# Side-chain swaps in an antibody Fv against a DUF1844 protein

The target was a DUF1844 domain-containing protein from an Acidobacteriota bacterium.

Target sequence: MADQPQITFTLFVLSLAASAEIHLGSLPPPGSDKPQPPNLKAASHLIEVLAMLKDKTSGNLDEDEERRVDSVLYDLRLRFVEASGGEKRVVEP

Starting heavy (HC) and light (LC) chains, each numbered sequentially: VH: EVQLQQSGPELVRPGASMKISCKASGYTITGYSMNWVKQSHGKNLEWIGLIIPRYDYTSYNQKFKGKATLTVDKSSSTAYMELLSLTSEDSAVYYCARGSIYSFNSNYLAYWGQGTTLTVSS VL: QAVVTQESALTTSPGETVTLTCRSSTGAITTSDGVNWVQEKPDHLFTGLIGGTSNRLPGVPARFSGSLIGDKAALTITGAQTEDEAIYFCALNVNNQFVFGGGTKLTVL

Co-folded model of the target and the binder:
Amino acid sequence: MADQPQITFTLFVLSLAASAEIHLGSLPPPGSDKPQPPNLKAASHLIEVLAMLKDKTSGNLDEDEERRVDSVLYDLRLRFVEASGGEKRVVEP
Amino acid sequence: EVQLQQSGPELVRPGASMKISCKASGYTITGYSMNWVKQSHGKNLEWIGLIIPRYDYTSYNQKFKGKATLTVDKSSSTAYMELLSLTSEDSAVYYCARGSIYSFNSNYLAYWGQGTTLTVSS
Amino acid sequence: QAVVTQESALTTSPGETVTLTCRSSTGAITTSDGVNWVQEKPDHLFTGLIGGTSNRLPGVPARFSGSLIGDKAALTITGAQTEDEAIYFCALNVNNQFVFGGGTKLTVL
């Protein structure tokens, strides 16, 4: 029986983040080296799912898990604004 | 095409540490995971762990926690595995292998490095 | 901990169909086990063949196919060629972790 990772929540969050990034056009889909045109509706939906997961787990995450989900949401929202034709936002040059 | 070029063979003393490099070319490393595998006695394979450069995430086989440390230098497209407190049981051939970062059971080891032979000799 | 078992050796002839199997000590192998098949040729030349039980990886000849047969995972080589002489490993991939089998030495005479 393989040892389940101690941070199974984190792995799930990263899987959703990767899916959102594919829809944002910042990550190529599996089996391709080319990003696809953005699907902002699908990307927004996945970001909303992640936001819901953060809300539902509030007070129930360890420090690393909380930091990870916050960082993922921040980065995805920034990339969403960039993909939607908004002005580029420099978070950290 | 996709290539994973590992550092050359190493002969080290027991108790030492050493770092194996794996330079990736022909693809963008932040789109994939890098897995590490140990081959003992020219035969048995053991998965050591993986690193996902896009998210700075590592996962280790419990057997190798405390023995191996995985890092990546994104600017040079090079993954590293450091092995600590070496013993004769660490003598093996070590491989890097590119995997996926999608879904839990979709980690496909399509491309492998040429292997790095480590000999730990008293 | 799962033990993944493969035939230690198999012999076939050019043009024949050969099937290599992979079983788990923890029960029947399913698609959720994410089976990989990997080929090792002389001088540590490793190539991925199959991922996700049946998905042929880039550049892999069509004669290689992966499937489930009963409780086991299977790699079938339809019309084996002399260059297919190699060691073949299966691996289960669960929660991004791998457990490898002991490998099958395939001889093509």
């Amino acid at each position: 029986m393989a040892d389940q990772p101690q941070i199974t929540f984190t792995l799930f969050v990263l899987s959703l983040a990767a899916s959102a990034e594919i829809h944002l056009g910042s990550l190529p889909p599996p089996g391709s080296d080319k990003p696809q045109p953005p699907n902002l509706k699908a990307a927004s939906h996945l970001i909303e799912v992640l936001a819901m997961l953060k809300d539902k787990t509030s007070g129930n995450l360890d420090e690393d898990e909380e930091r990870r989900v916050d960082s993922v949401l921040y980065d995805l929202r920034l990339r969403f604004v960039e993909a939607s034709g908004g002005e580029k936002r420099v978070v950290e040059p | 095409e996709v290539q994973l070029q590992q550092s050359g063979p190493e002969l080290v003393r027991p108790g030492a540490s050493m770092k194996i490099s794996c330079k990736a070319s022909g693809y963008t490393i932040t789109g994939y995971s890098m897995n590490w595998v140990k081959q003992s006695h020219g035969k048995n394979l053991e998965w050591i762990g993986l690193i996902i450069p896009r998210y700075d995430y590592t996962s280790y086989n419990q057997k190798f926690k405390g023995k191996a440390t995985l890092t990546v230098d994104k600017s040079s497209s090079t993954a590293y595995m450091e092995l600590l407190s070496l013993t004769s049981e660490d003598s093996a051939v070590y491989y890097c292998a590119r995997g996926s970062i999608y879904s839990f059971n979709s980690n496909y080891l399509a491309y492998w490095g040429q292997g790095t032979t480590l000999t730990v000799s008293s | 901990q799962a033990v993944v078992t493969q035939e230690s050796a198999l012999t076939t002839s050019p043009g024949e169909t050969v099937t290599l199997t992979c079983r788990s000590s923890t029960g029947a192998i399913t698609t959720s086990d994410g089976v990989n098949w990997v080929q090792e040729k002389p001088d540590h030349l490793f190539t991925g063949l199959i991922g996700g039980t049946s998905n042929r990886l880039p550049g892999v000849p069509a004669r290689f196919s992966g499937s489930l047969i009963g409780d086991k995972a299977a790699l079938t080589i339809t019309g084996a060629q002399t260059e297919d002489e190699a060691i073949y490993f299966c691996a289960l991939n669960v929660n991004n972790q791998f457990v490898f089998g002991g490998g099958t030495k395939l001889t093509v005479l």

All structures and outcomes reported here were predicted by a model, and none was measured.

## The heavy-chain loops

The first variant swapped Y to S at HC position 32, in CDR-H1, where the tyrosine hydrogen-bonded to target D33. Versus the parent (the best design so far), it was predicted to bind about equally well, and the swap was not kept. The serine made no lasting contact, while HC Y57 gained packing against target R68. The hydrogen bond was probably either of little value or offset by that gain.

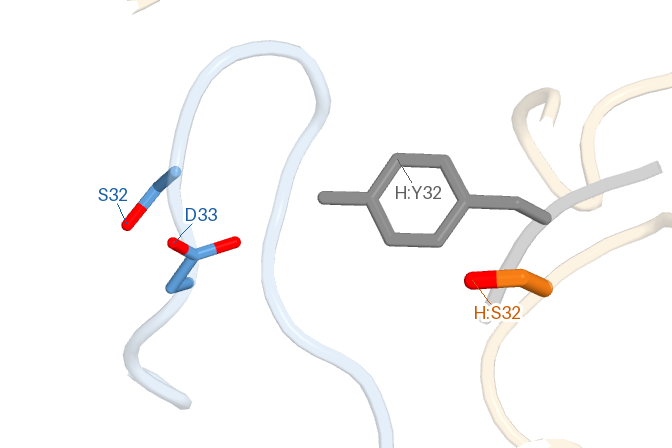
Y to S at HC position 32, with the old side chain in gray, the new one in orange, and target S32 and D33 in blue. Here and below, any dashes link polar atoms that lie close in one sampled model; a bond that most other predictions lack is treated as absent in the text.

The next variant combined three HC swaps: D to N at position 56, Y to K at 57 and I to L at 101. In the parent, the HC D56 backbone hydrogen-bonded to target R68, HC Y57 lay against target T10, L11 and L14, and HC I101 touched target L27. This variant showed greatly reduced predicted binding and was dropped. The model could not place it reliably on the target. Lysine plausibly suited the largely nonpolar helix face poorly, but the swaps' effects could not be separated.

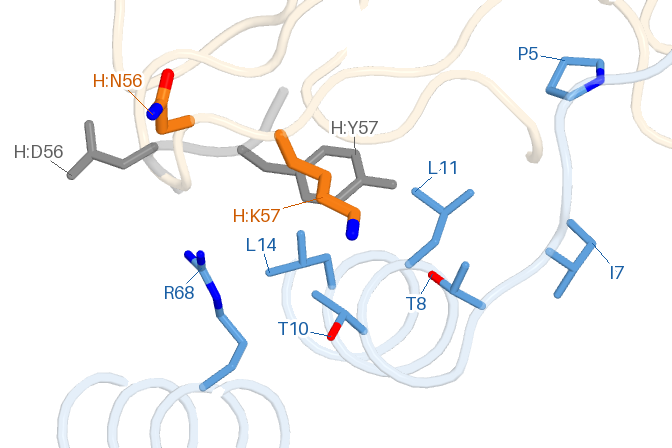
Y to K at HC position 57 and D to N at HC position 56, near target T10, L11, L14 and R68.

A single swap, Y to I at HC position 57, replaced the same CDR-H2 ring over target T10, L11 and L14. In this variant, the binder's modelled hold on the target was much weaker, so the tyrosine stayed. Again, no dependable binding arrangement emerged. Hydrophobicity alone was apparently insufficient, perhaps because a short, branched side chain lacks the reach and flat face of a ring.

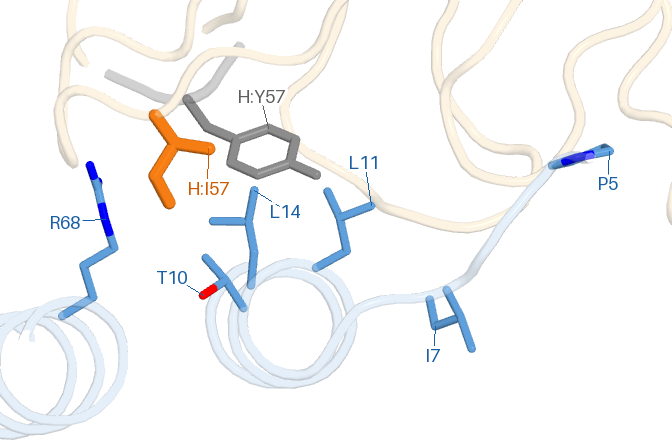
Y to I at HC position 57, near target T10, L11, L14 and R68.

## The target's proline-rich loop

In CDR-H1, G to S at HC position 31 replaced a residue that only grazed target L27. The swap was expected to strengthen the complex greatly, and this variant became the parent. The serine itself merely brushed target S26, L27 and P28. Elsewhere, however, HC Y32 gained packing against target P28, HC S106 met target P30, and HC R98 formed a salt bridge with target D33. The benefit therefore seemed indirect: replacing flexible glycine may have steadied CDR-H1 and helped the nearby loops settle.

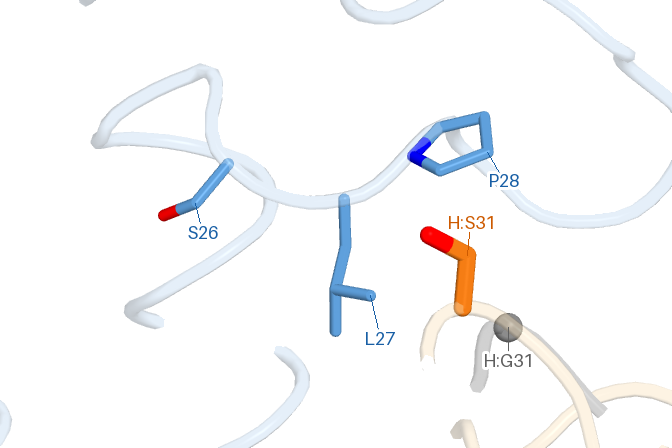
G to S at HC position 31, beside target S26, L27 and P28.

In CDR-H3, Y to F at HC position 108 altered a ring that rested on target P30 and G31. The main finding was a weaker predicted interaction, and the tyrosine was retained. Phenylalanine held no stable contact. The salt bridge from HC R98 to target D33 disappeared, as did the packing of HC Y32 against target P28 and of LC V94 against target P5. The hydroxyl may have helped orient the ring, although it had no evident hydrogen bond to the target.

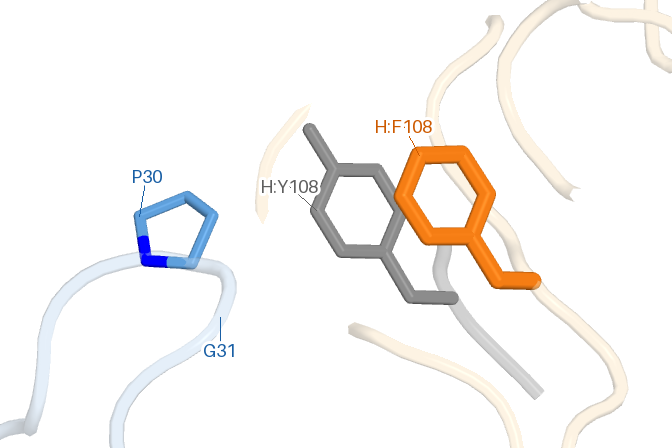
Y to F at HC position 108, beside target P30 and G31.

Further along CDR-H3, Y to S at HC position 111 replaced a residue in marginal contact with target D33. Given this swap, the model expected diminished binding, and the parent stood. The serine had no persistent contact. HC Y32 traded its packing against target P28 for a hydrogen bond to target D33, while HC R98 lost its salt bridge and HC S106 left target P30. The large ring probably supported its neighbours more than its own light contact suggested.

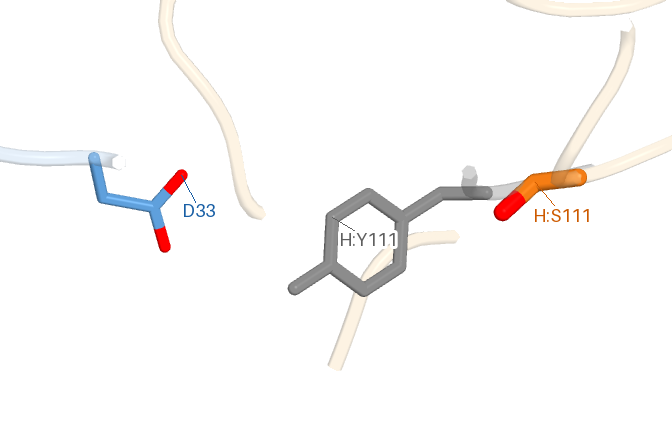
Y to S at HC position 111, near target D33.

## The target's N-terminal segment and adjoining helix

Y to W at HC position 57 enlarged the ring that, in this parent, covered target T10 and L14. Versus the parent, the variant was predicted to bind worse, and it was set aside. Tryptophan reached target L11, L14 and R68 but no longer T10. Together with the isoleucine result, this suggested a site sensitive to tyrosine's particular size and shape.

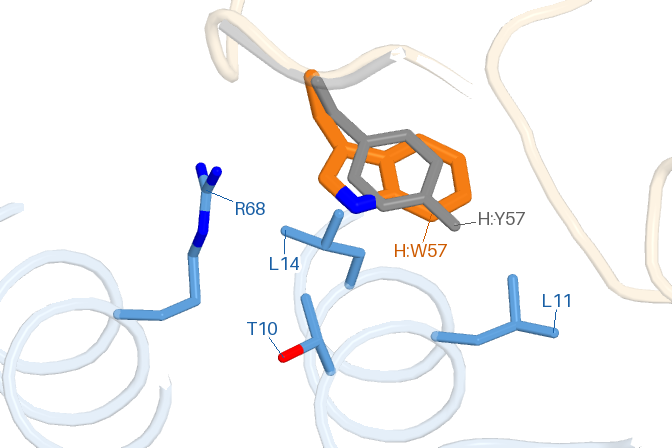
Y to W at HC position 57, with target T10, L11, L14 and R68.

In CDR-L3, N to I at LC position 95 replaced a residue that hydrogen-bonded to the backbone of target P5 and lay along target P5, Q6 and I7. This variant showed improved computed binding and became the parent. Isoleucine packed against target P5 and I7 without the hydrogen bond. HC Y55 gained packing against target A18 and HC Y111 a hydrogen bond to target D33, while LC V94 loosened from target P5. A nonpolar side chain likely matched the proline and isoleucine well enough to outweigh the lost bond.

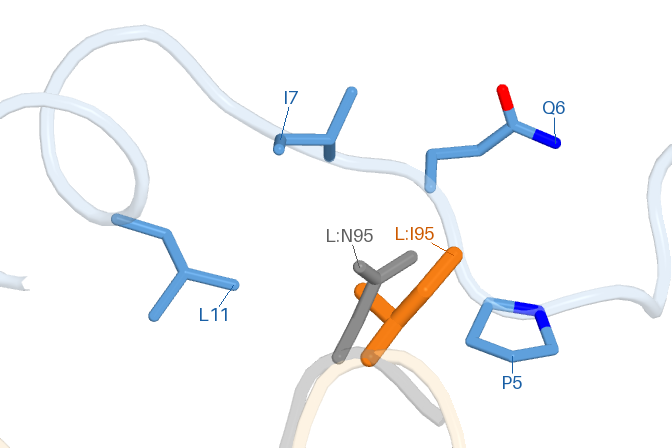
N to I at LC position 95, with target P5, Q6, I7 and L11.

Next to it, V to I at LC position 94 lengthened a side chain that only skimmed target P5. The binder's predicted hold on the target was essentially unchanged, and the parent was retained. Isoleucine touched target P5 just as lightly, so its extra carbon probably buried little additional surface.

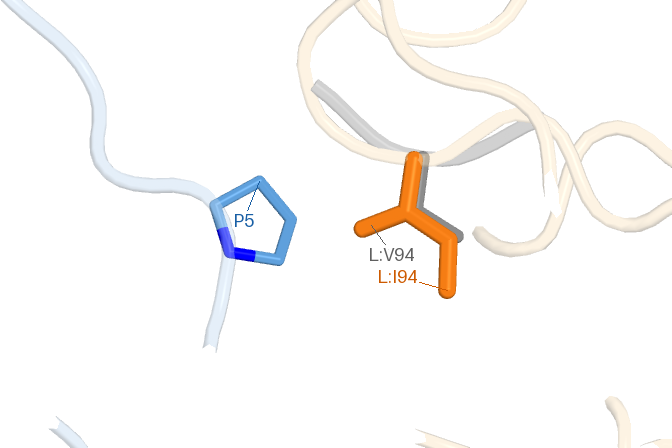
V to I at LC position 94, near target P5.

F to G at HC position 104 removed a CDR-H3 ring that sat against target I7, L11, F12 and S15. The swap was expected to weaken the complex severely and was rejected. Glycine kept no regular contact, HC S31 and Y32 came away from target P28, and HC Y32 lost a hydrogen bond to the backbone of target S32. New contacts from HC Y55, D56 and Y102 did not compensate. The phenylalanine appeared to be a hydrophobic anchor, although glycine may also have loosened the loop.

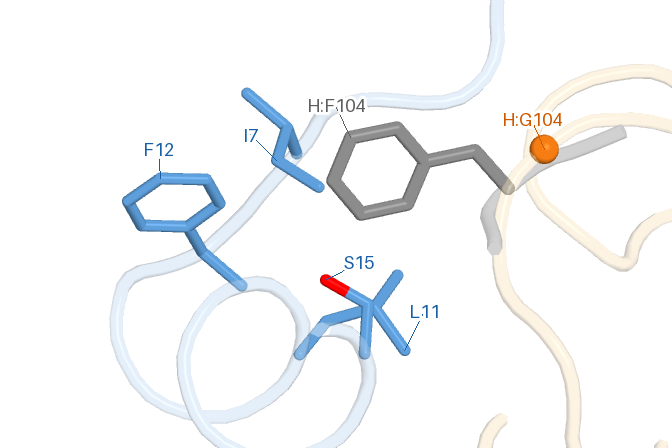
F to G at HC position 104, with target I7, L11, F12 and S15.

## CDR-H1 and the other binding loops

One variant joined Y to F at HC position 32 with V to I at LC position 94 and Q to N at LC position 97. HC Y32 had packed against target P28 and hydrogen-bonded to the backbone of target S32, while LC Q97 rested on target P5 and LC V94 grazed it. The key result was a stronger predicted interaction, and all three swaps entered the parent. HC F32 lay against target P28 and D33, HC Y111 gained packing against target D33, and both LC positions touched target P5 much as before. The contact changes clustered near HC position 32, but no single swap could be credited. The only one tested alone, at LC position 94, had been neutral.

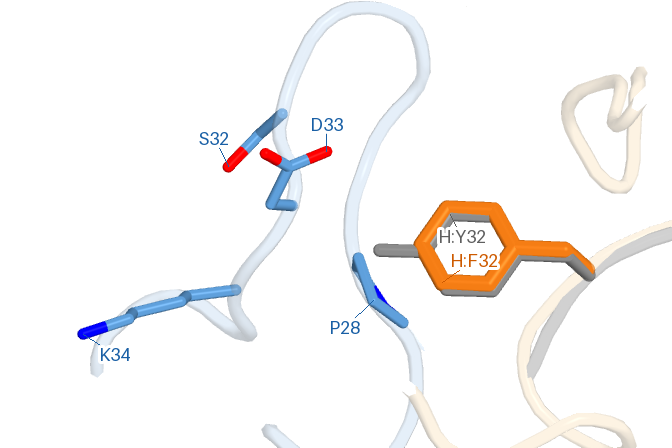
Y to F at HC position 32, with target P28, S32, D33 and K34.

Another variant combined Y to H at HC position 57, S to K at HC position 100 and Y to D at HC position 108. HC Y57 had covered target T10, L11 and L14, HC S100 had touched target P30, and HC Y108 had lain on target P30 and G31. Given these swaps, the model expected sharply diminished binding, and none was kept. HC K100 formed a salt bridge with target D33 and a hydrogen bond to the backbone of target S32. However, HC H57 retained only target L14, and HC D108 disengaged. Lost tyrosine packing probably outweighed the new polar contacts, although the lysine's own effect remained unknown.

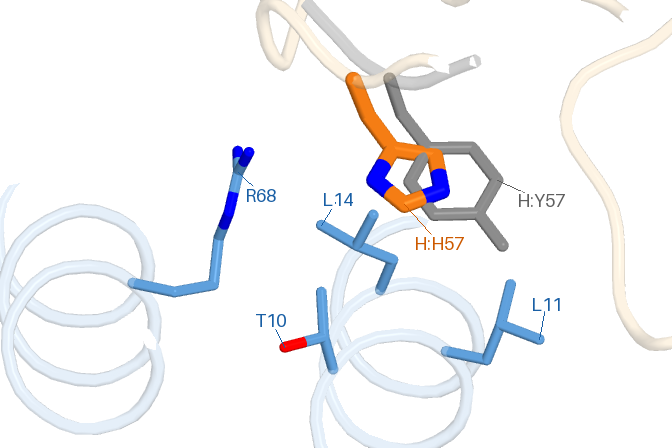
Y to H at HC position 57, with target T10, L11, L14 and R68.

F to P at HC position 32 replaced the ring lying against target P28 and D33. Versus the parent, this variant was predicted to bind far worse and was discarded. Proline only brushed target L27. HC S31 left target P28, and HC R54 lost its packing against target E21 and its hydrogen bond to the backbone of target S26. New contacts, including HC Y55 with target V72, suggested a rearranged interface. Because serine had been tolerated here in the starting design, proline's backbone constraint was a likelier cause than loss of the ring alone.

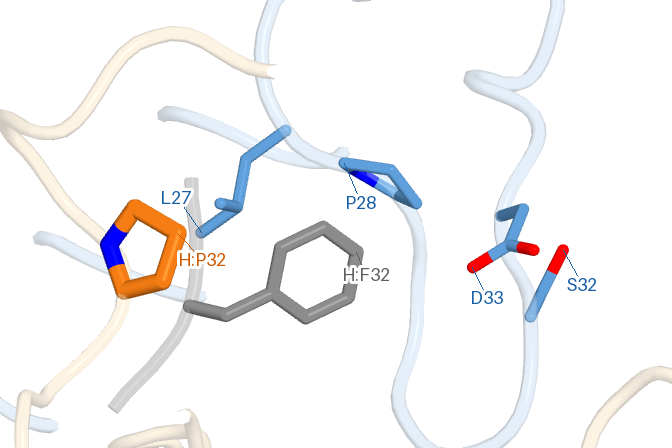
F to P at HC position 32, with target L27, P28, S32 and D33.

S to T at HC position 31 added a methyl group to a residue touching target P28. The variant showed about the same predicted binding, so serine remained. Threonine contacted both target L27 and P28. The lack of benefit fitted the idea that this position mattered more for loop shape than for direct packing.

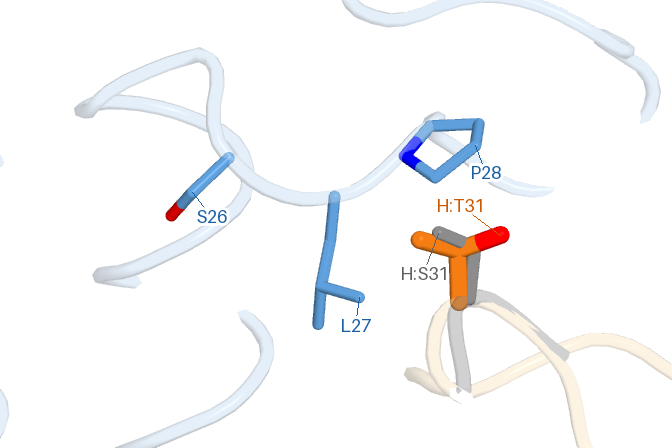
S to T at HC position 31, beside target S26, L27 and P28.

Three HC swaps came together: T to F at position 30, Y to V at 55 and S to I at 106. HC T30 had skimmed target L27, and HC S106 had touched target P30. HC Y55 had packed against target L14 and A18 and hydrogen-bonded to target E21, to the A18 backbone and, through its own backbone, to target R68. In this variant, the modelled hold on the target was far weaker, and the parent was kept. The binder shifted, with HC F30 meeting target E21 and R79, HC I106 disengaging, and HC S31 and F32 leaving target P28. HC V55 contacted target L14 and R68 but lacked the bonds to target A18 and E21. That loss plausibly contributed, but either bulkier replacement could also have driven the shift.

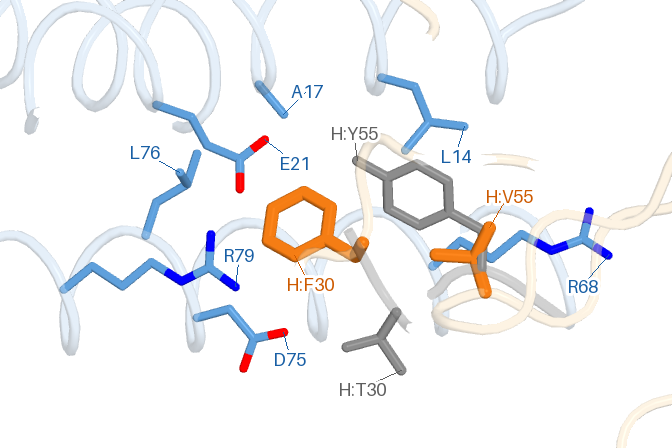
Y to V at HC position 55 and T to F at HC position 30, with the old binder overlaid on the new pose near target L14, E21, R68 and R79.

## The whole interface

The best design carried G to S at HC position 31, Y to F at HC position 32, V to I at LC position 94, N to I at LC position 95 and Q to N at LC position 97. It was predicted to bind far better than the starting design, with a confidently modelled interface.

Final sequences: VH: EVQLQQSGPELVRPGASMKISCKASGYTITSFSMNWVKQSHGKNLEWIGLIIPRYDYTSYNQKFKGKATLTVDKSSSTAYMELLSLTSEDSAVYYCARGSIYSFNSNYLAYWGQGTTLTVSS VL: QAVVTQESALTTSPGETVTLTCRSSTGAITTSDGVNWVQEKPDHLFTGLIGGTSNRLPGVPARFSGSLIGDKAALTITGAQTEDEAIYFCALNIINNFVFGGGTKLTVL

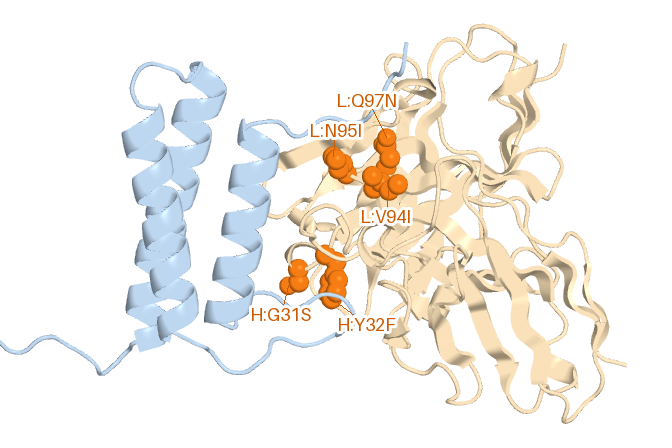
The final complex, with the target in pale blue, the binder in pale orange and side chains that differ from the start as orange spheres.

On the target's helix, the predictions favored aromatic side chains: HC F104 against target L11 and F12, and specifically tyrosine at HC position 57 over target T10, L11 and L14. HC Y55 and R54 supplied a hydrogen bond and a salt bridge to target E21, though neither was tested alone. Beside target P5 and I7, nonpolar isoleucine was preferred to asparagine at LC position 95.

Along the target's proline-rich loop, the predictions favored serine or threonine at HC position 31 and tyrosines at HC positions 108 and 111, with HC F32 against target P28 and HC R98 paired with target D33. They disfavored glycine at HC position 31 or 104, proline at HC position 32, and every replacement tried for the tyrosines at HC positions 57, 108 and 111, even when another aromatic ring took their place.